Side-chain swaps in a minibinder against a JAB domain-containing protein

The target was a JAB domain-containing protein from Deinococcus.

Target sequence: MNLELPLPTGGTVTVTAAVLNALWGFVQHQPDATEAGGMLIGHHPEATPGIILDRHTTPQPEDQRSRYRYHRDQAAHQVLLSMQWTLSGHTRTYVGEWHTHPEAVPTPSKLDRRSWKAALRETDFRGPGLVFIIVGTQRTRVWFGQKGQTTFPLLVEMPTGGQHGTQEETSN

Starting minibinder sequence: MSADRIIRLQLRDRTVELTEGEFAALDEAVRGDSKRLVAQFFAMLIDEEPPDEDVDAAIRQAREARRRLQ

Predicted structure:
Amino acid sequence: MNLELPLPTGGTVTVTAAVLNALWGFVQHQPDATEAGGMLIGHHPEATPGIILDRHTTPQPEDQRSRYRYHRDQAAHQVLLSMQWTLSGHTRTYVGEWHTHPEAVPTPSKLDRRSWKAALRETDFRGPGLVFIIVGTQRTRVWFGQKGQTTFPLLVEMPTGGQHGTQEETSN
Amino acid sequence: MSADRIIRLQLRDRTVELTEGEFAALDEAVRGDSKRLVAQFFAMLIDEEPPDEDVDAAIRQAREARRRLQ
């Protein structure tokens, strides 16, 4: 079931179940597991404000990874983003960042928040803002960032890997 | 009805059809000698991980197709 979250700017971000499940495959379950991360990729519906977050990049060999740090190599991931742009017929674009944390309930570090501010300032992106996801060992958190804002509202905190079924909409 | 603008690649058990724009994206990875990026291109296109045999066949055929377009 997809995750649908209201945005402070109006409209919704929809995070597809496929993206959530893929990100949960990188959870740092082992004591020596390194942080993983990448770009979030999606498209913007013409009729309504919002973000359909339905793709992502995965860790690349050029990335710097340790147990407590992930640094995404810009050039390597830009190639993947460009492929998604072309293969989508020029609709899928950069919509945010994701990475994992080794703790149970992930809290963005000072470096994470600085990186998010830099992405909002320096990236030419479409739509109302960027989405940021941190995957902890027990909880996954999703934030939203807007250009010119200094805070990142939390859109949701949910269980990692096991709770997407309880968020599924029942048929009406 | 625009069949003249389609590049066909024959993989082990399927034919993949690419527009000129899609082929250009694939060919960029082929020119860079990146088997990994070619594999990722097809994973994005067909929503499944391609076997190495298909990646090798795609690289070979992309090079042949490029020659025909020149």

All structures and binding effects here were predicted by computation, and none was measured.

The first variant changed binder methionine 44 to glycine, and predicted affinity decreased sharply. From the binder's second helix, Met44 had nestled among Leu80, Met83, Gln84 and Leu87 on a helix of the target. With glycine, the complex could not be modelled reliably. Removing the side chain probably left a hydrophobic patch uncovered, and glycine may also have loosened the binder's helix. The starting sequence remained the working design.

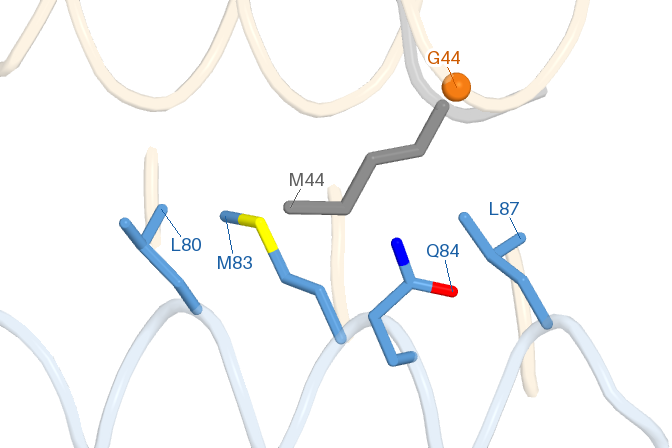
Binder methionine 44 to glycine, laid onto the earlier design's pose near target Leu80, Met83, Gln84 and Leu87, with the old residue gray, the new one orange and target residues blue. Dashes in these pictures mark polar contacts in a single prediction; some don't hold up in repeat predictions, and the text doesn't count them.

Next door on the same helix, swapping leucine 45 to tyrosine was predicted to impair binding severely. Leu45 had rested against the target's Leu87, one nonpolar side chain on another. The tyrosine variant had no trustworthy placement on the target, so its contacts were unknown, but a rigid ring with a polar tip may have been too much for that space. Leucine stayed.

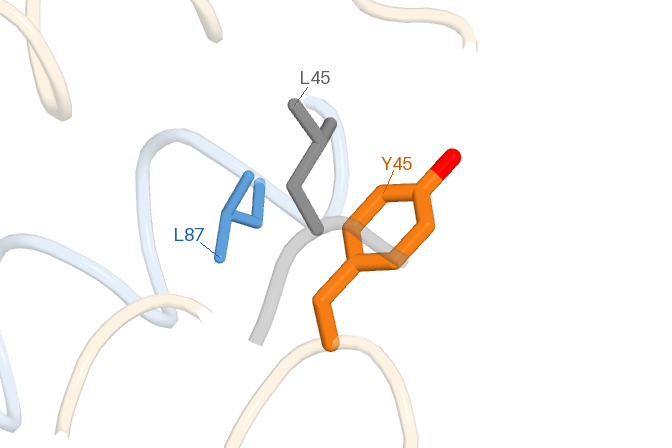
Binder leucine 45 to tyrosine, beside target Leu87.

On the binder's first helix, glycine 21 to glutamate increased predicted affinity. Glycine had only grazed the target's Thr86, whereas glutamate lay against both Thr86 and His90, in a nearby target loop, and formed a hydrogen bond with the histidine. The gain plausibly came from reaching this polar edge of the site, perhaps helped by glutamate's greater preference for helices. Glu21 entered the working design.

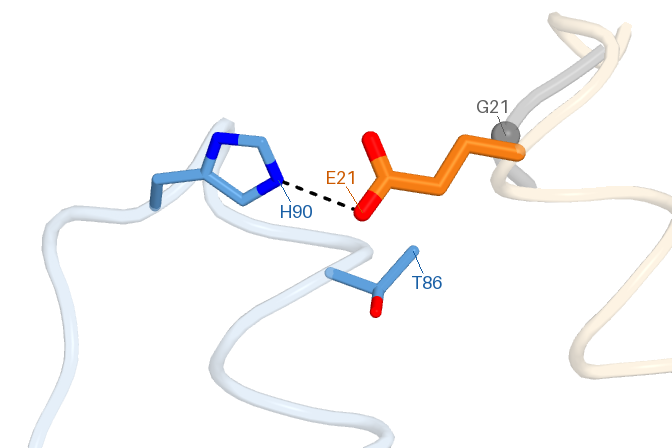
Binder glycine 21 to glutamate, with target Thr86 and His90.

Changing that new glutamate 21 to glutamine gave a variant predicted to bind more weakly than the working design. Glutamine still hydrogen-bonded to the target's His90, but the close packing with Thr86 and His90 was gone. Since these side chains are nearly the same size, the comparison suggested that the negative charge, or the way the carboxylate seated itself, mattered. Glutamate was kept.

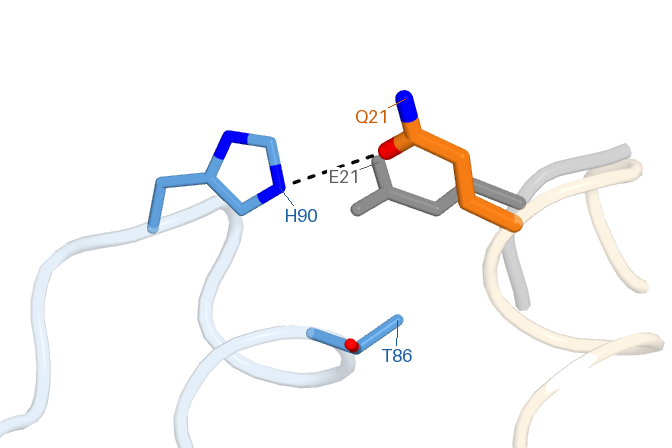
Binder glutamate 21 to glutamine, with target Thr86 and His90.

One turn along the first helix came alanine 25 to glutamine, and the binder was predicted to bind more tightly. Alanine had scarcely reached the target's Thr86. Glutamine made a hydrogen bond to that threonine and settled against target Ser82 and Met83. Its length apparently let it span the gap between the helices and offer an amide to a hydroxyl group. Gln25 was carried forward alongside Glu21.

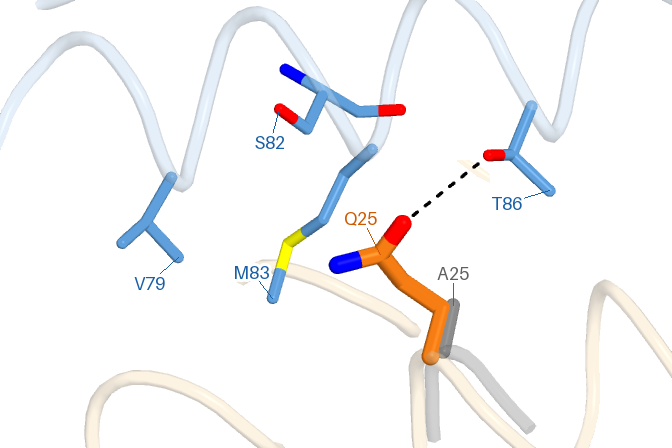
Binder alanine 25 to glutamine, among target Val79, Ser82, Met83 and Thr86.

Back on the second helix, the swap of arginine 36 to glutamate decreased predicted affinity. Arginine had engaged a target loop, hydrogen-bonding to Gln60, leaning on Pro61 and forming a salt bridge with Glu62. Glutamate made no lasting contact with the target. It is shorter and carries the same charge as Glu62, so an attraction had likely become a repulsion. The working design retained Arg36.

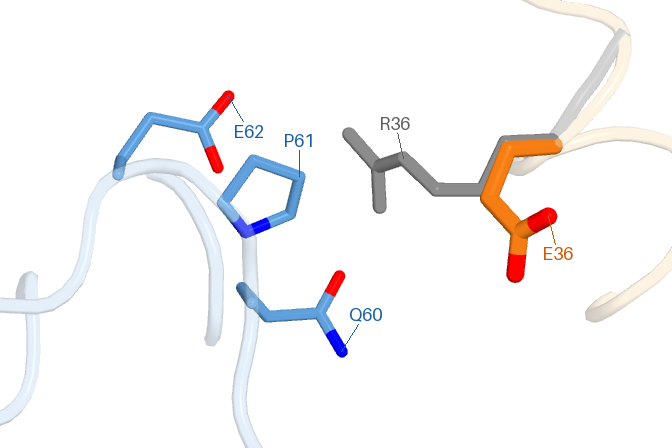
Binder arginine 36 to glutamate, near target Gln60, Pro61 and Glu62.

With phenylalanine 41 to alanine, also on the second helix, the binder was predicted to bind far more weakly. The aromatic ring had covered the target's Met83 and Leu87, hydrophobic neighbours a helical turn apart. No dependable bound structure emerged for the variant. A methyl group was presumably much too small to bury the same surface, and Phe41 stayed.

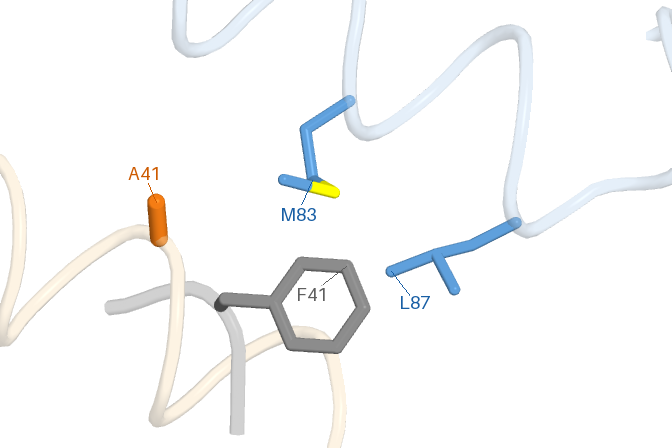
Binder phenylalanine 41 to alanine, with target Met83 and Leu87.

At the neighbouring binder position, glutamine 40 to alanine left predicted affinity essentially unchanged. In the working design, glutamine hydrogen-bonded to the target's Gln60 and lay against Leu80. Alanine gave up the bond and only brushed the leucine. Those contacts seemed to be worth little overall, as can happen when a polar group bonds just as well with water. With no clear advantage, the swap was not adopted.

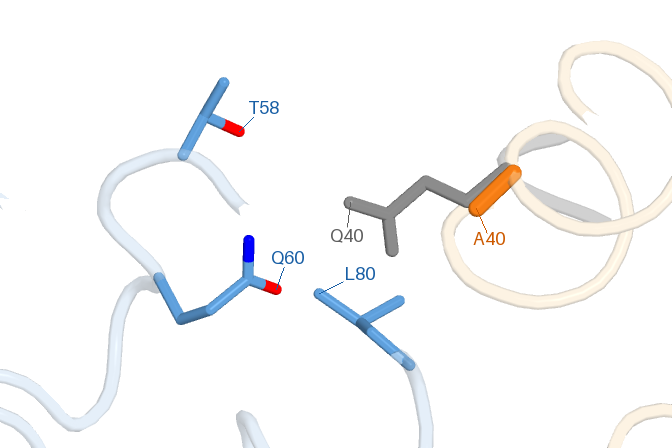
Binder glutamine 40 to alanine, near target Thr58, Gln60 and Leu80.

Another swap there, glutamine 40 to histidine, was predicted to impair binding. Histidine remained against the target's Leu80 but lacked the hydrogen bond to Gln60. Alanine had lost that bond without penalty, so the contacts alone did not explain this result. The stiff imidazole ring may have been harder to accommodate than a small or flexible side chain. Gln40 remained.

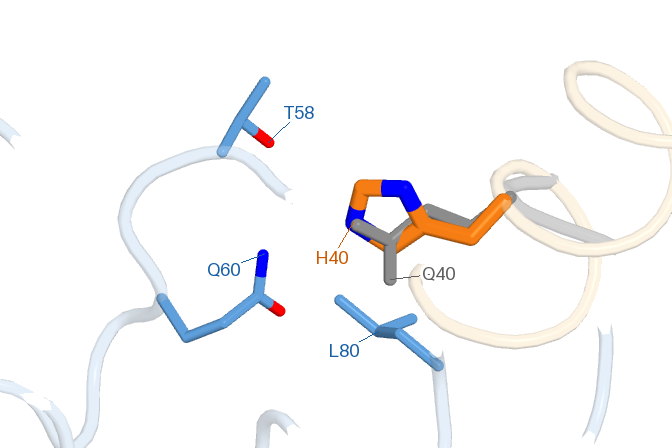
Binder glutamine 40 to histidine, near target Thr58, Gln60 and Leu80.

On the first helix, the variant changing glutamate 22 to valine was predicted to bind about as tightly as the working design. Both side chains sat against the target's Thr86 and Leu87. Trading a charged group for a branched, nonpolar one thus preserved the contacts, which suggested that the charge contributed little here. The working design did not change.

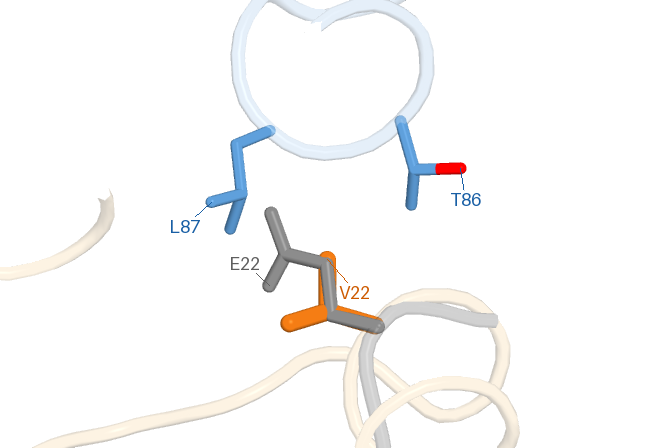
Binder glutamate 22 to valine, beside target Thr86 and Leu87.

Taking the same glutamate 22 to alanine was predicted to improve binding. Alanine itself made only glancing contact with the target's Thr86 and Leu87, where glutamate had packed, but its neighbours did more. Binder Glu21 gained a hydrogen bond to target Thr86, while binder Gln25 came to rest on that threonine and bonded to the backbone of target Ser82. A small residue may have given them room that neither glutamate nor valine allowed, and alanine also suits a helix. Ala22 joined Glu21 and Gln25 in the working design.

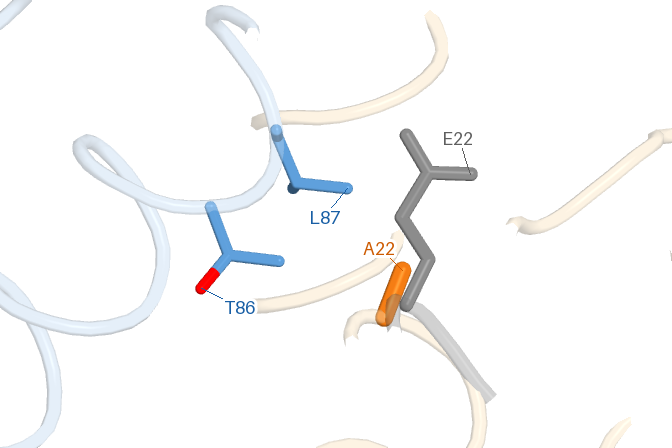
Binder glutamate 22 to alanine, beside target Thr86 and Leu87.

The next variant changed methionine 44 to arginine on the second helix, with a large decrease in predicted affinity. Arginine touched the target's Leu80, Met83 and Gln84, just as methionine did in the working design, although binder Glu21 lost its hydrogen bond to target Thr86. The local contacts did not account for so large a drop. A likely cost was pressing a charged group, which prefers water, against a mostly nonpolar surface. Met44 was kept.

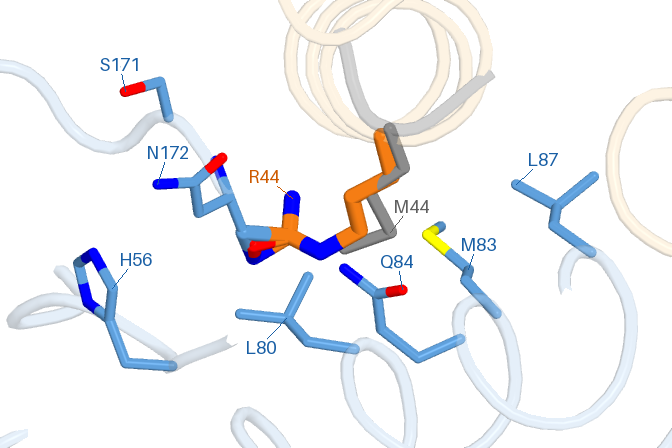
Binder methionine 44 to arginine, with target residues including Leu80, Met83, Gln84 and Leu87.

When the first helix carried glutamine 25 to threonine, predicted affinity decreased. Glutamine had hydrogen-bonded to the target's Thr86 and to both the side chain and backbone of Ser82, while lying along Met83 and Thr86. Threonine kept only the Met83 contact, and the bond from binder Glu21 to target Thr86 disappeared too. Although polar, threonine was probably too short to reach the same partners. Gln25 stayed.

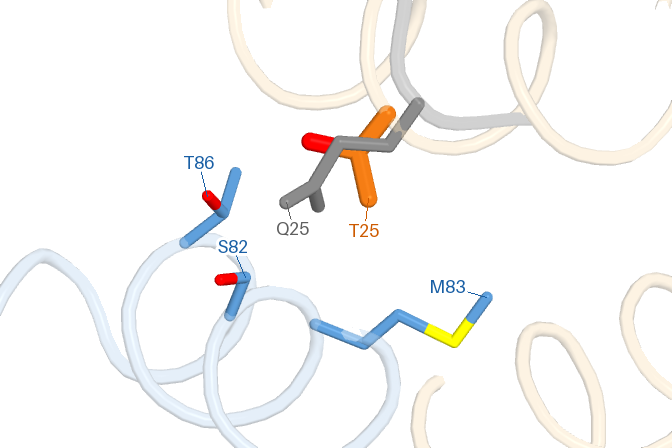
Binder glutamine 25 to threonine, with target Ser82, Met83 and Thr86.

Phenylalanine 41 to isoleucine, on the second helix, was predicted to impair binding greatly. Isoleucine still met the target's Met83 but no longer reached Leu87. Elsewhere, binder Gln25 gained a hydrogen bond to the backbone of target Met83 but ceased to pack against Thr86. Binder Glu21 lost its bond to that threonine, and Asp47, in a binder loop, lost its salt bridge with target Arg55. Together with the alanine result, this suggested that the broad ring helped seat the whole binder in a way smaller hydrophobic groups could not. Phe41 was retained.

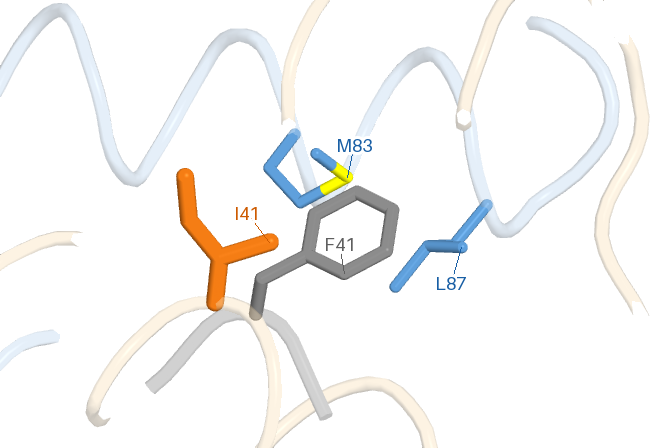
Binder phenylalanine 41 to isoleucine, with target Met83 and Leu87.

A turn further along, methionine 44 to lysine produced a binder predicted to bind much more weakly. Methionine had fitted against the target's Leu80, Met83 and Gln84, whereas the lysine variant could not be placed with any certainty. Lysine is also long and flexible, so its charged tip was the probable difficulty, as with arginine. Counting glycine as well, the position appeared to need both bulk and nonpolar character. Methionine remained.

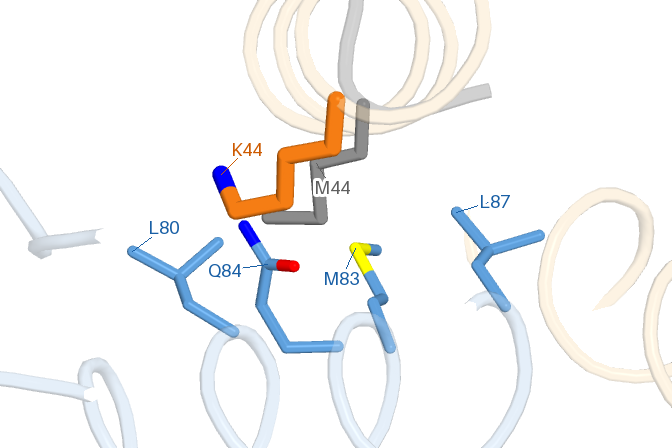
Binder methionine 44 to lysine, near target Leu80, Met83, Gln84 and Leu87.

Swapping glutamine 25 to valine on the first helix decreased predicted affinity. Valine stayed in contact with the target's Met83 and Thr86, and binder Leu37 picked up a contact with Met83. However, glutamine's hydrogen bonds to target Ser82 and Thr86 vanished, as did the bond from binder Glu21 to Thr86. As with threonine, packing by a short, branched side chain seemed unable to replace a far-reaching amide. Gln25 was kept.

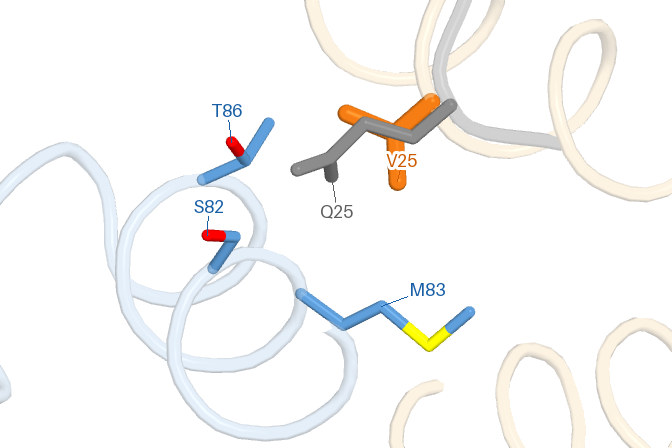
Binder glutamine 25 to valine, with target Ser82, Met83 and Thr86.

The best design of the series therefore combined glycine 21 to glutamate, glutamate 22 to alanine and alanine 25 to glutamine, all on the first helix. It was predicted to bind far more tightly than the starting design, and its interface was modelled with confidence.

Final minibinder sequence: MSADRIIRLQLRDRTVELTEEAFAQLDEAVRGDSKRLVAQFFAMLIDEEPPDEDVDAAIRQAREARRRLQ

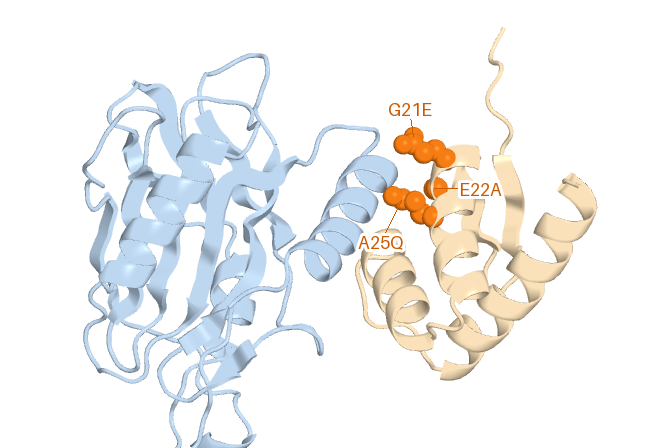
The whole final complex, with the target pale blue, the binder pale orange and the side chains that differ from the start as orange spheres.

So what did this target want from a binder? Above all, the predictions favored a well-fitted hydrophobic core, with binder Phe41, Met44 and Leu45 covering target Leu80, Met83 and Leu87. That meant an aromatic ring at 41, a long uncharged side chain at 44 and leucine over tyrosine at 45. Binder Leu37 extended this surface to target Val79, though it was never varied.

Around that core, the predictions favored polar side chains with enough reach: binder Glu21 for target Thr86 and His90, binder Gln25 for target Ser82 and Thr86, and binder Arg36 for the target loop bearing Glu62. Binder Asp47 paired with target Arg55, but its contribution was not tested separately. Binder position 22 did best with a small alanine, and position 40 accepted glutamine or alanine. The predictions argued against glutamine at 21, short branched residues at 25, a negative charge at 36 and histidine at 40, and most strongly against shrinking the core side chains at 41 or 44, putting a positive charge at 44 or placing tyrosine at 45.